# Recognizing a helical surface on an archaeal UPF0147 protein

The target, a UPF0147 family protein from Archaea, presents a mostly helical surface where aromatic and aliphatic side chains lie among amides, hydroxyls and charges. An antibody Fv must cover the oily parts while finding partners for any polar groups it buries. All structures here are computed, and every outcome comes from comparing predicted interfaces, with nothing measured.

Target sequence: MRMEVEEVIDALNELGEDSSVPKNVKRKISEMINNLKSDKDLSLKVNKSLSDLDDISNDVNIPTFVRTQIWGVASMLEKLE

Starting Fv: VH: EVKLHQSGAELVNPGASVKISCKAPGYSIAKYFLEWVKQRPGHGLEWIGEILPSIDFTNYNEKFKDKATFTADTSSNTAYMQLSSLTSDDSAVYYCAKAQKMYWGQGTTVTVSS VL: DIELTQSPSSMYASLGERVTITCKASQDIKKALNWFQQKPGKSPKTLIYHASFLADGVPSRFSGSGSGQDYSLIISSLEFEDMGIYYCLQAYSLPWTFGGGTKLELK

In silico complex, binder last:
């Protein structure tokens, strides 16, 4: 199934509005959204976003189910390419 | 290619312990959550818990927190689940699986003798 | 715990038939749902992850859809090798939970 960048941005916006998500993670999400909207090459944007999501998902201080939502977004990003 | 190889079948006495291994020759287990799942006929599938080996971080299903203990040895790229104080209810097939997309091991049958 | 209700619990289908299996969650699970197949005596094989993404090596006749509480697995044209039991799994909230399974038999 083919994904569009806008679908990934929509998922990130929804996650960033979740009250259970820590402030530092919300900031990272906002930065990822801005990067994805930029004019940079798609592959570079995707790789940067995947790296950021990997860092967040390995942070044991986030609520456990937030990690599974992060995994969902990472899966969407992998389908852009 | 992700492949998970589990240790062989176990026949054990009630009250004993058993340790199941899960080897991952196709990837490093250090940075990825590994899930453990129990399957019994007539009782479906149950999630036992998970481990993130790099930092020895674990989550246990409350039903199994006094039954299962997860460990990992990153130098041998092997994860382990120990089941203690075995009863007939522990007779099942146990799976390990690499998290996110759920790449399943082949299963390990544990039979607790009556 | 999040309950997953699969329908039907068993079914018969003919070769070439379109098959639909459903999984209903007791709450919104935001597409954190996997589908897997298990044949008798074998380990599970993941078919679909994140509600709609086809796992590597899985034939394109398999597809998944859904959001919120309602999810479906679709086999567009049934083949003999598709016989087995199909399960859904939610990975939204701990503990992770499984549906009760759907046994698919050739008729």

Numbering is sequential along each chain. Antibody residues are marked heavy or light, and all others belong to the target. Each round mutates the baseline, the best design so far.

## The light-chain contacts

The first round pairs light F53I+Y92H. Light Phe53, in CDR-L2, lies against Met3, Ser75, Met76 and Lys79, while light Tyr92, in CDR-L3, grazes Phe65, Thr68 and Gln69. The pair comes out far ahead in the prediction and becomes the baseline. Light Ile53 keeps all but Met3, and light His92 settles against Phe65. The smaller side chains may fit more snugly, though neither can be credited alone.

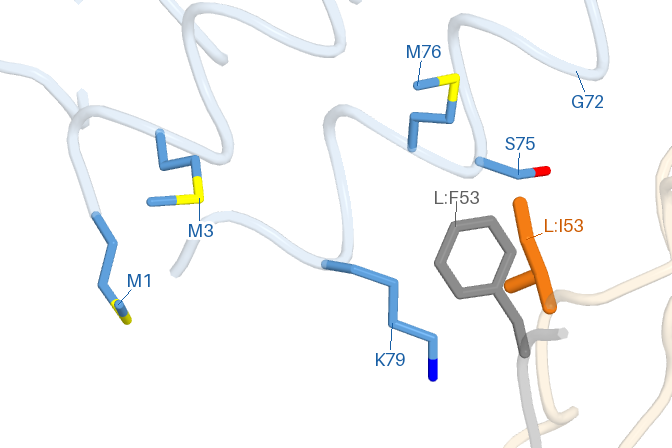
Light F53I near Met3, Ser75, Met76 and Lys79, with the old side chain gray, the new one orange and target residues blue. Throughout, dashed lines are the polar contacts of just the one model drawn; the text counts only contacts that most of the models share.

## Around the heavy-chain loops

Next comes heavy K31L+Y32F with light H92R. In CDR-H1, heavy Lys31 and heavy Tyr32 brush Asn58 and Asp54 respectively, and light His92 rests on Phe65. The set is predicted to impair binding severely. No reliable pose emerges, so contacts cannot explain the loss.

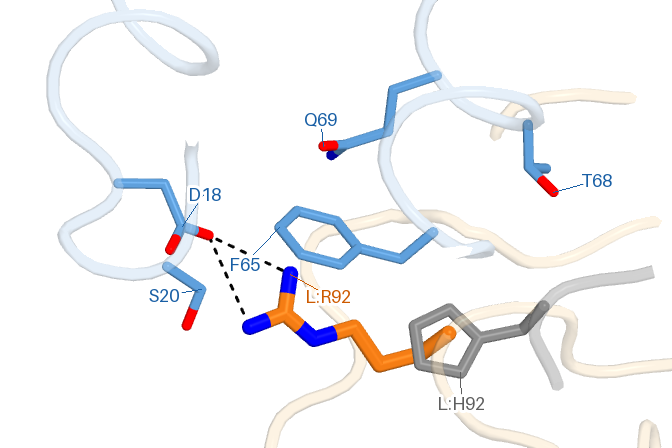
Light H92R near Phe65, Thr68 and Gln69.

Heavy Y32Q+Q100I replaces the tyrosine skimming Asp54 and the CDR-H3 glutamine lying on Trp71. This variant falls far behind in the prediction. Its placement is uncertain, and either mutation could be responsible.

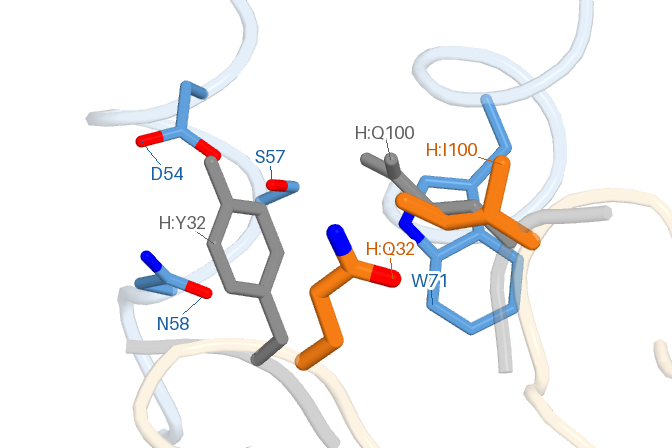
Heavy Y32Q+Q100I with Asp54, Asn58 and Trp71.

Heavy F57T with light D56N+A91H alters a ring on Val60, a salt bridge to Lys79 and an alanine whose backbone hydrogen-bonds to Thr68. The combination is expected to hurt greatly. The complex cannot be modelled with confidence, so lost charge pairing and crowding near Thr68 are only conjectures.

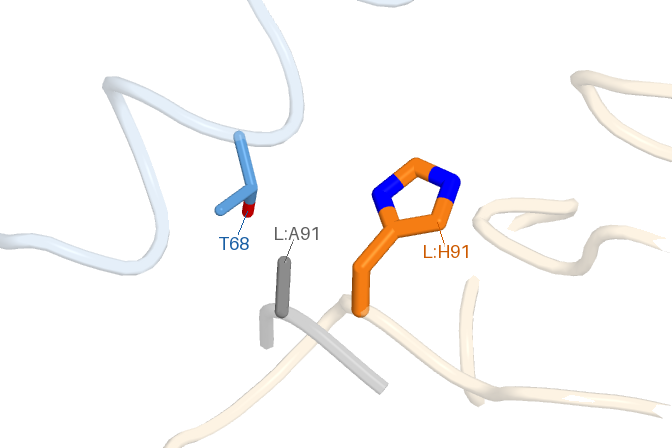
Light A91H beside Thr68.

In heavy L52Y+K101Y, tyrosines replace a leucine glancing off Asn58 and Val60 and a lysine paired with Glu78. The predicted loss of binding is large. There is no dependable pose, although tyrosine could not preserve that salt bridge.

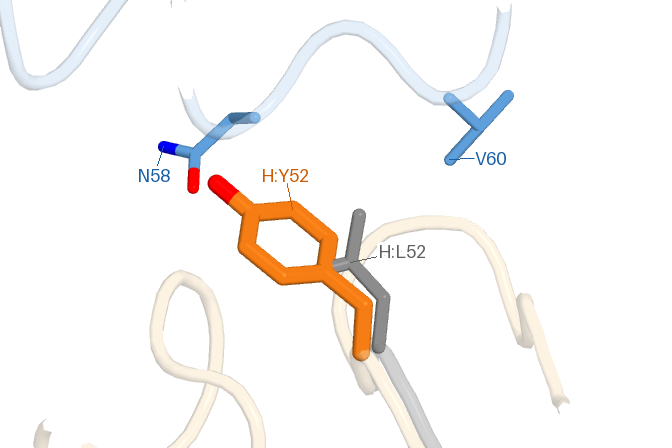
Heavy L52Y near Asn58 and Val60, with the variant laid onto the baseline's pose.

Heavy F57H changes only the CDR-H2 ring covering Val60. Predicted binding stays about level, and the baseline stands. Histidine still covers the valine, suggesting that a smaller, more polar ring suffices.

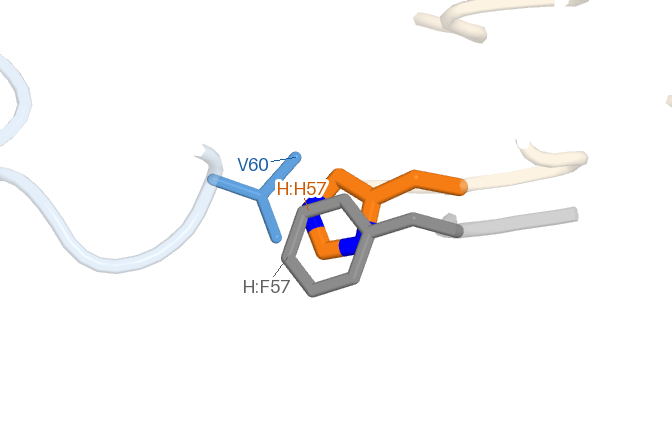
Heavy F57H beside Val60.

Heavy Y32H+F33L+K101R revisits the faint Asp54 contact and the Glu78 salt bridge, and replaces a phenylalanine lying against Arg67 and Trp71. The trio is predicted to impair binding sharply. Arginine conserves the charge and leucine the hydrophobicity, but without a trustworthy pose the cause stays open.

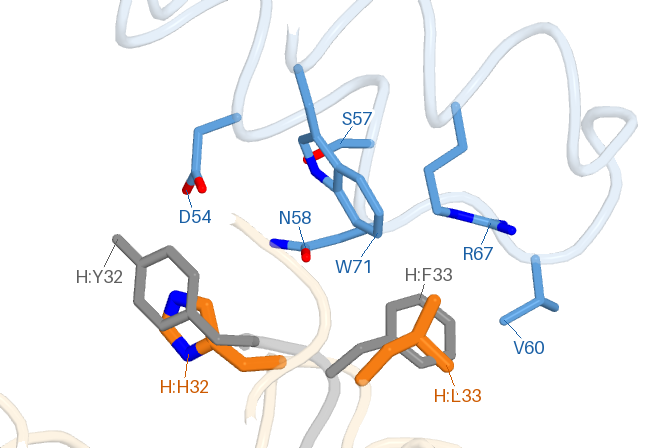
Heavy Y32H+F33L with Asp54, Arg67 and Trp71.

## The Val60 loop and the helical face

Heavy F57M with light I53V changes the ring on Val60 and the isoleucine spanning Ser75, Met76 and Lys79. The design comes out behind in the prediction. Heavy Met57 only grazes Val60, and light Val53 no longer reaches Met76, so thinner packing at either site may be the cause.

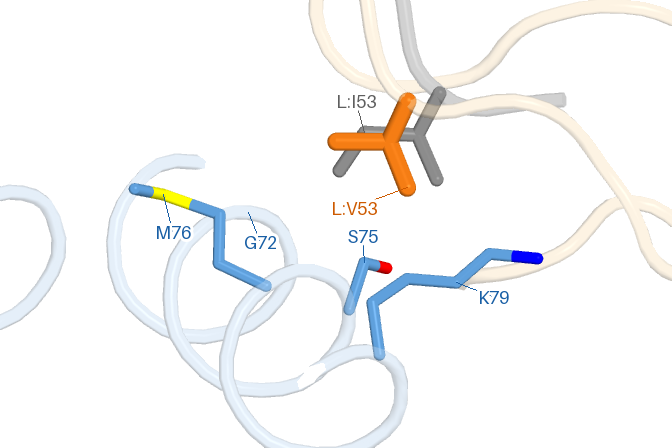
Light I53V near Ser75, Met76 and Lys79.

Heavy I55K puts a charge in CDR-H2, where isoleucine touches Val60. It is predicted to improve binding and joins the baseline. The lysine still lies on Val60 and adds a hydrogen bond to the Asn58 backbone, while heavy Leu52 closes against Asn58. Lysine probably suits this edge because its hydrocarbon stem can pack while its amine reaches a carbonyl.

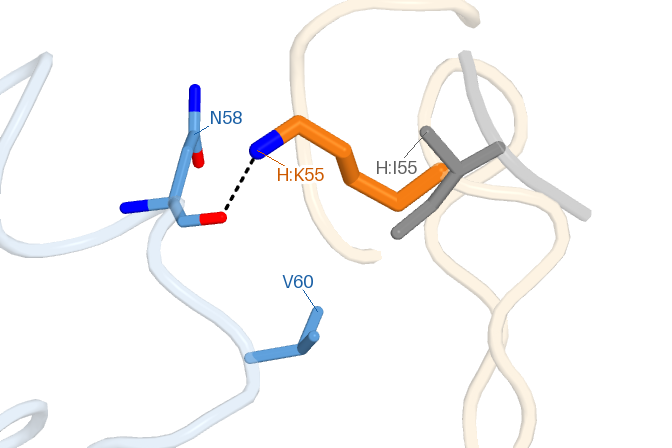
Heavy I55K with Asn58 and Val60.

Light L94Y enlarges the CDR-L3 residue resting on Thr64. The mutation is expected to hurt. Tyrosine keeps that contact, but the salt bridge from heavy Glu50 to Arg67 disappears, perhaps because the ring disturbs the neighboring arginine.

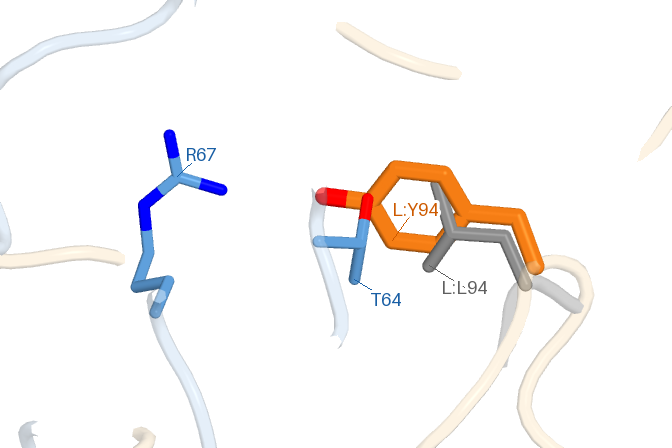
Light L94Y with Thr64 and Arg67.

Heavy Q100P replaces a glutamine that now both packs against Trp71 and hydrogen-bonds to it, backbone included. It is expected to make little difference and is set aside. Proline keeps only the packing, so those hydrogen bonds seem to bring little net benefit.

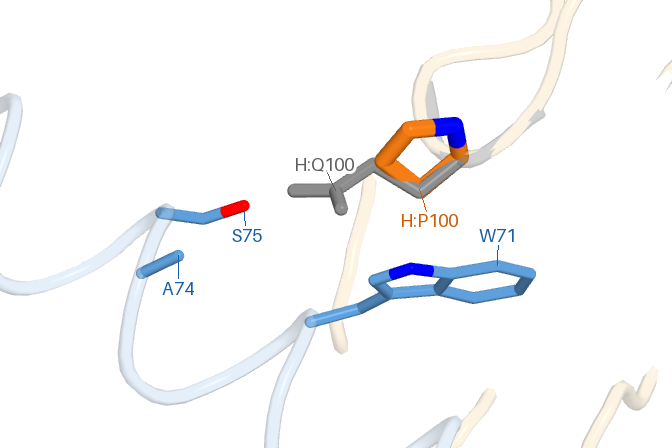
Heavy Q100P with Trp71, Ala74 and Ser75.

Heavy F33Q+L52F with light L94D changes the residues packed against Arg67 and Trp71, against Asn58, and against Thr64, respectively. The prediction puts it far behind. The packing contacts persist, heavy Gln33 hydrogen-bonds to Arg67, light Asp94 does so to Thr64, and heavy Lys55 now leans on Asn58. However, the heavy Lys31 backbone loses a hydrogen bond to Asn58. The new polar bonds may not repay the cost of shedding water.

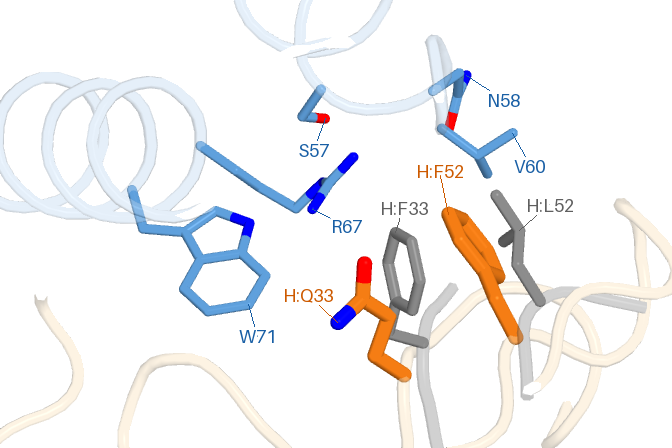
Heavy F33Q+L52F with Asn58, Arg67 and Trp71.

Heavy F57R with light I53L returns to the ring on Val60 and the isoleucine across Ser75, Met76 and Lys79. These mutations are expected to hurt badly. Heavy Arg57 keeps Val60 and bonds to the Asp59 backbone, but brings positive charge close to Arg67. Light Leu53 retains only Ser75, and the links from heavy Lys31 to Asn58 and from light Asp56 to Lys79 vanish. Repulsion and a poorer fit may both contribute.

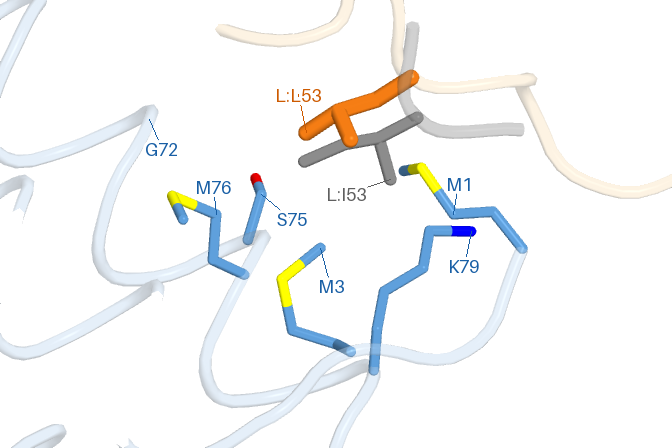
Light I53L near Ser75, Met76 and Lys79.

## The Trp71 region and its surroundings

Light A51G trims a CDR-L2 residue with no steady target contact. Predicted binding is essentially unchanged, and the alanine stays. Glycine makes no lasting contact either, which probably explains the indifference.

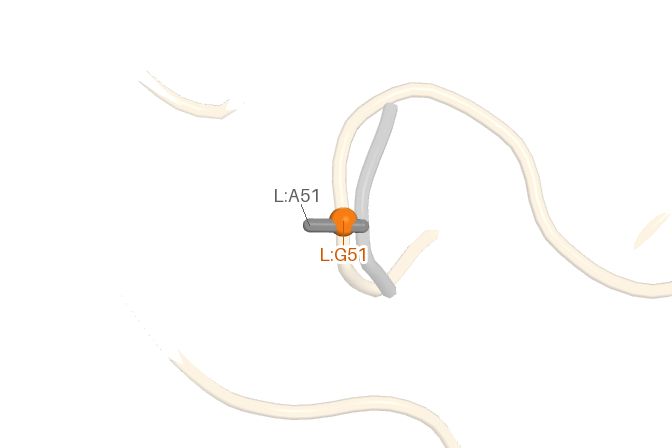
Light A51G, with no target residue close enough to be drawn.

Heavy F33Y+Q100P with light Y49F alters the ring against Arg67 and Trp71, the glutamine bonded to Trp71, and a framework tyrosine on Ser75. The set comes out ahead in the prediction and becomes the baseline. Heavy Tyr33 keeps both contacts, heavy Pro100 rests on Trp71, and light Phe49 reaches Trp71 as well as Ser75. Fuller enclosure of the tryptophan is a plausible reason. Proline alone was neutral, so the gain likely needs at least one of the aromatic mutations.

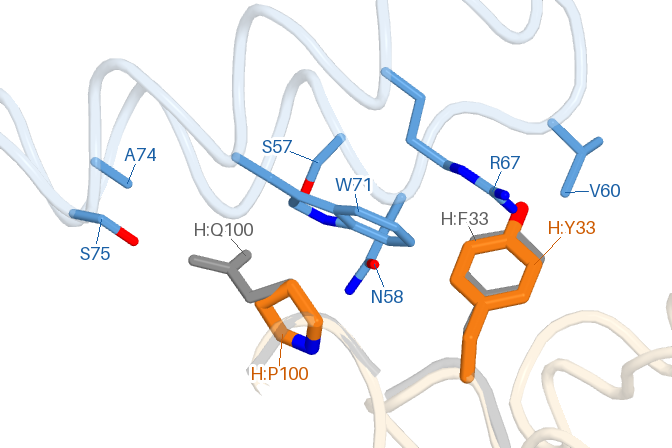
Heavy F33Y+Q100P with Arg67, Trp71 and Ser75.

Heavy E50D+L52H with light H92S changes the salt bridge to Arg67 and the packing on Asn58 and Phe65. It is predicted to impair binding. Heavy Asp50, one methylene shorter, loses Arg67, and light Ser92 merely brushes Thr64 and Phe65. Heavy His52 hydrogen-bonds to Asn58 and heavy Tyr33 to Arg67, but heavy Lys31 and heavy Lys55 both lose their bonds to Asn58. The new bonds apparently fail to cover these losses.

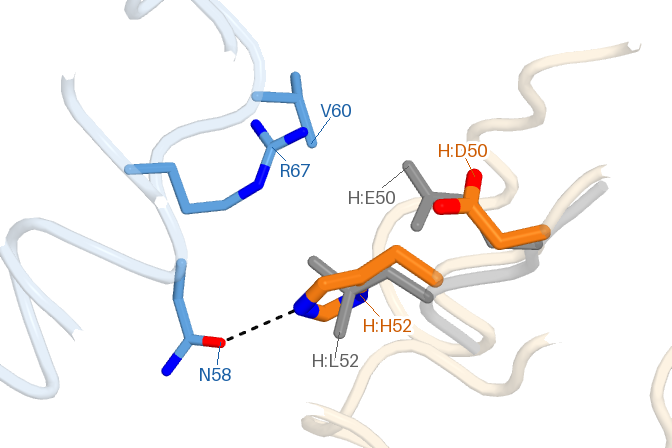
Heavy E50D+L52H with Asn58, Val60 and Arg67.

In light I29S+A32E+L54V, light Ile29 has no steady contact, light Ala32 grazes Thr68, and light Leu54 bonds to Lys79 through its backbone. The variant lands behind in the prediction. Light Glu32 packs against and hydrogen-bonds to Thr68 and Gln69, light Val54 keeps the backbone bond, and light Ser29 stays clear of the target. Heavy Lys55 loses its bond to Asn58. The contacts give no clear explanation, though burying a charge or loosening CDR-L1 could be costly.

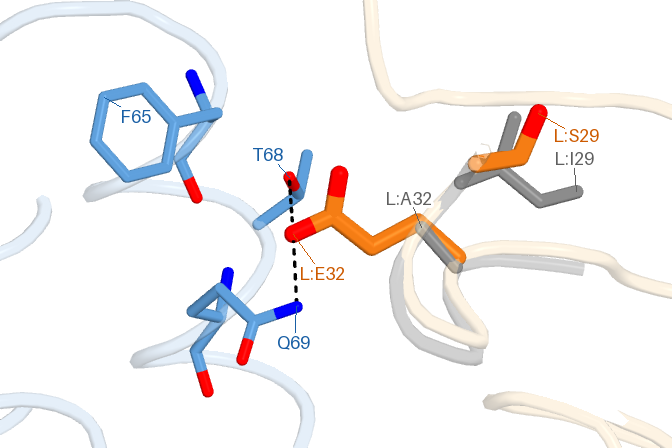
Light I29S+A32E with Phe65, Thr68 and Gln69.

Light I53F+H92T+W96E restores phenylalanine over Ser75, Met76 and Lys79, and replaces the rings on Phe65 and Trp71. It is expected to hurt. Light Phe53 keeps the isoleucine's partners, but light Thr92 only skims Thr64, Phe65 and Thr68, and light Glu96 leaves Trp71, scarcely reaching Arg67. The salt bridge from light Asp56 to Lys79 also breaks. Uncovering the two target rings probably contributes.

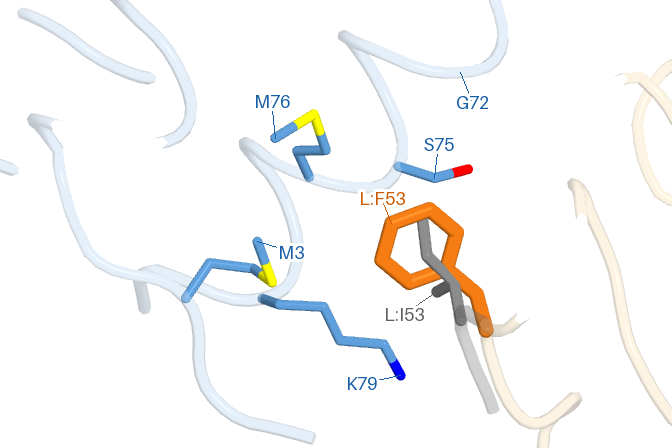
Light I53F near Ser75, Met76 and Lys79.

## What the site asks of a binder

The best design carries heavy F33Y+I55K+Q100P and light Y49F+F53I+Y92H. It comes out far ahead of the start in the prediction, with a confidently modelled interface.

Final Fv: VH: EVKLHQSGAELVNPGASVKISCKAPGYSIAKYYLEWVKQRPGHGLEWIGEILPSKDFTNYNEKFKDKATFTADTSSNTAYMQLSSLTSDDSAVYYCAKAPKMYWGQGTTVTVSS VL: DIELTQSPSSMYASLGERVTITCKASQDIKKALNWFQQKPGKSPKTLIFHASILADGVPSRFSGSGSGQDYSLIISSLEFEDMGIYYCLQAHSLPWTFGGGTKLELK

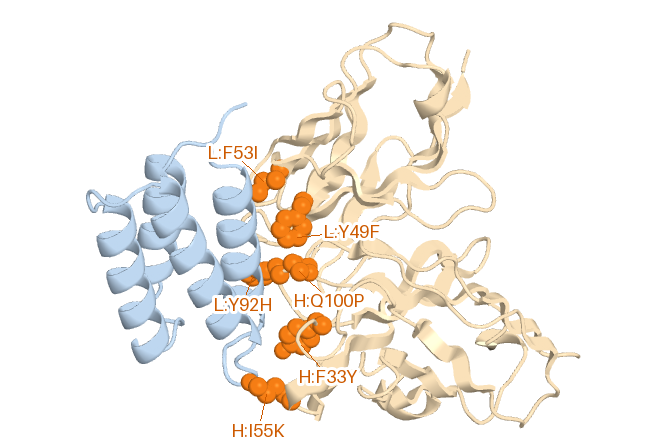
The final complex, with the target pale blue, the binder pale orange and side chains that differ from the start as orange spheres.

The predictions favor a largely nonpolar enclosure for Trp71, built from heavy Tyr33, Ala99 and Pro100 and light Phe49 and Trp96. Around it, they favor light Ile53 across Ser75, Met76 and Lys79, light His92 on Phe65, light Leu94 on Thr64, and phenylalanine or histidine at heavy 57 on Val60. Heavy 55 does better with lysine, which both packs and reaches the Asn58 backbone.

The favored design also pairs complementary charges: heavy Glu50 with Arg67, heavy Lys101 with Glu78, light Asp56 with Lys79, and light Lys30 with Asp18.

The predictions argue against tyrosine at light 94. More tentatively, since these mutations came in groups, they discourage shortening heavy Glu50, placing positive charge near Arg67, and giving up the rings around Trp71. Added hydrogen bonds are not enough when existing packing or polar links are lost.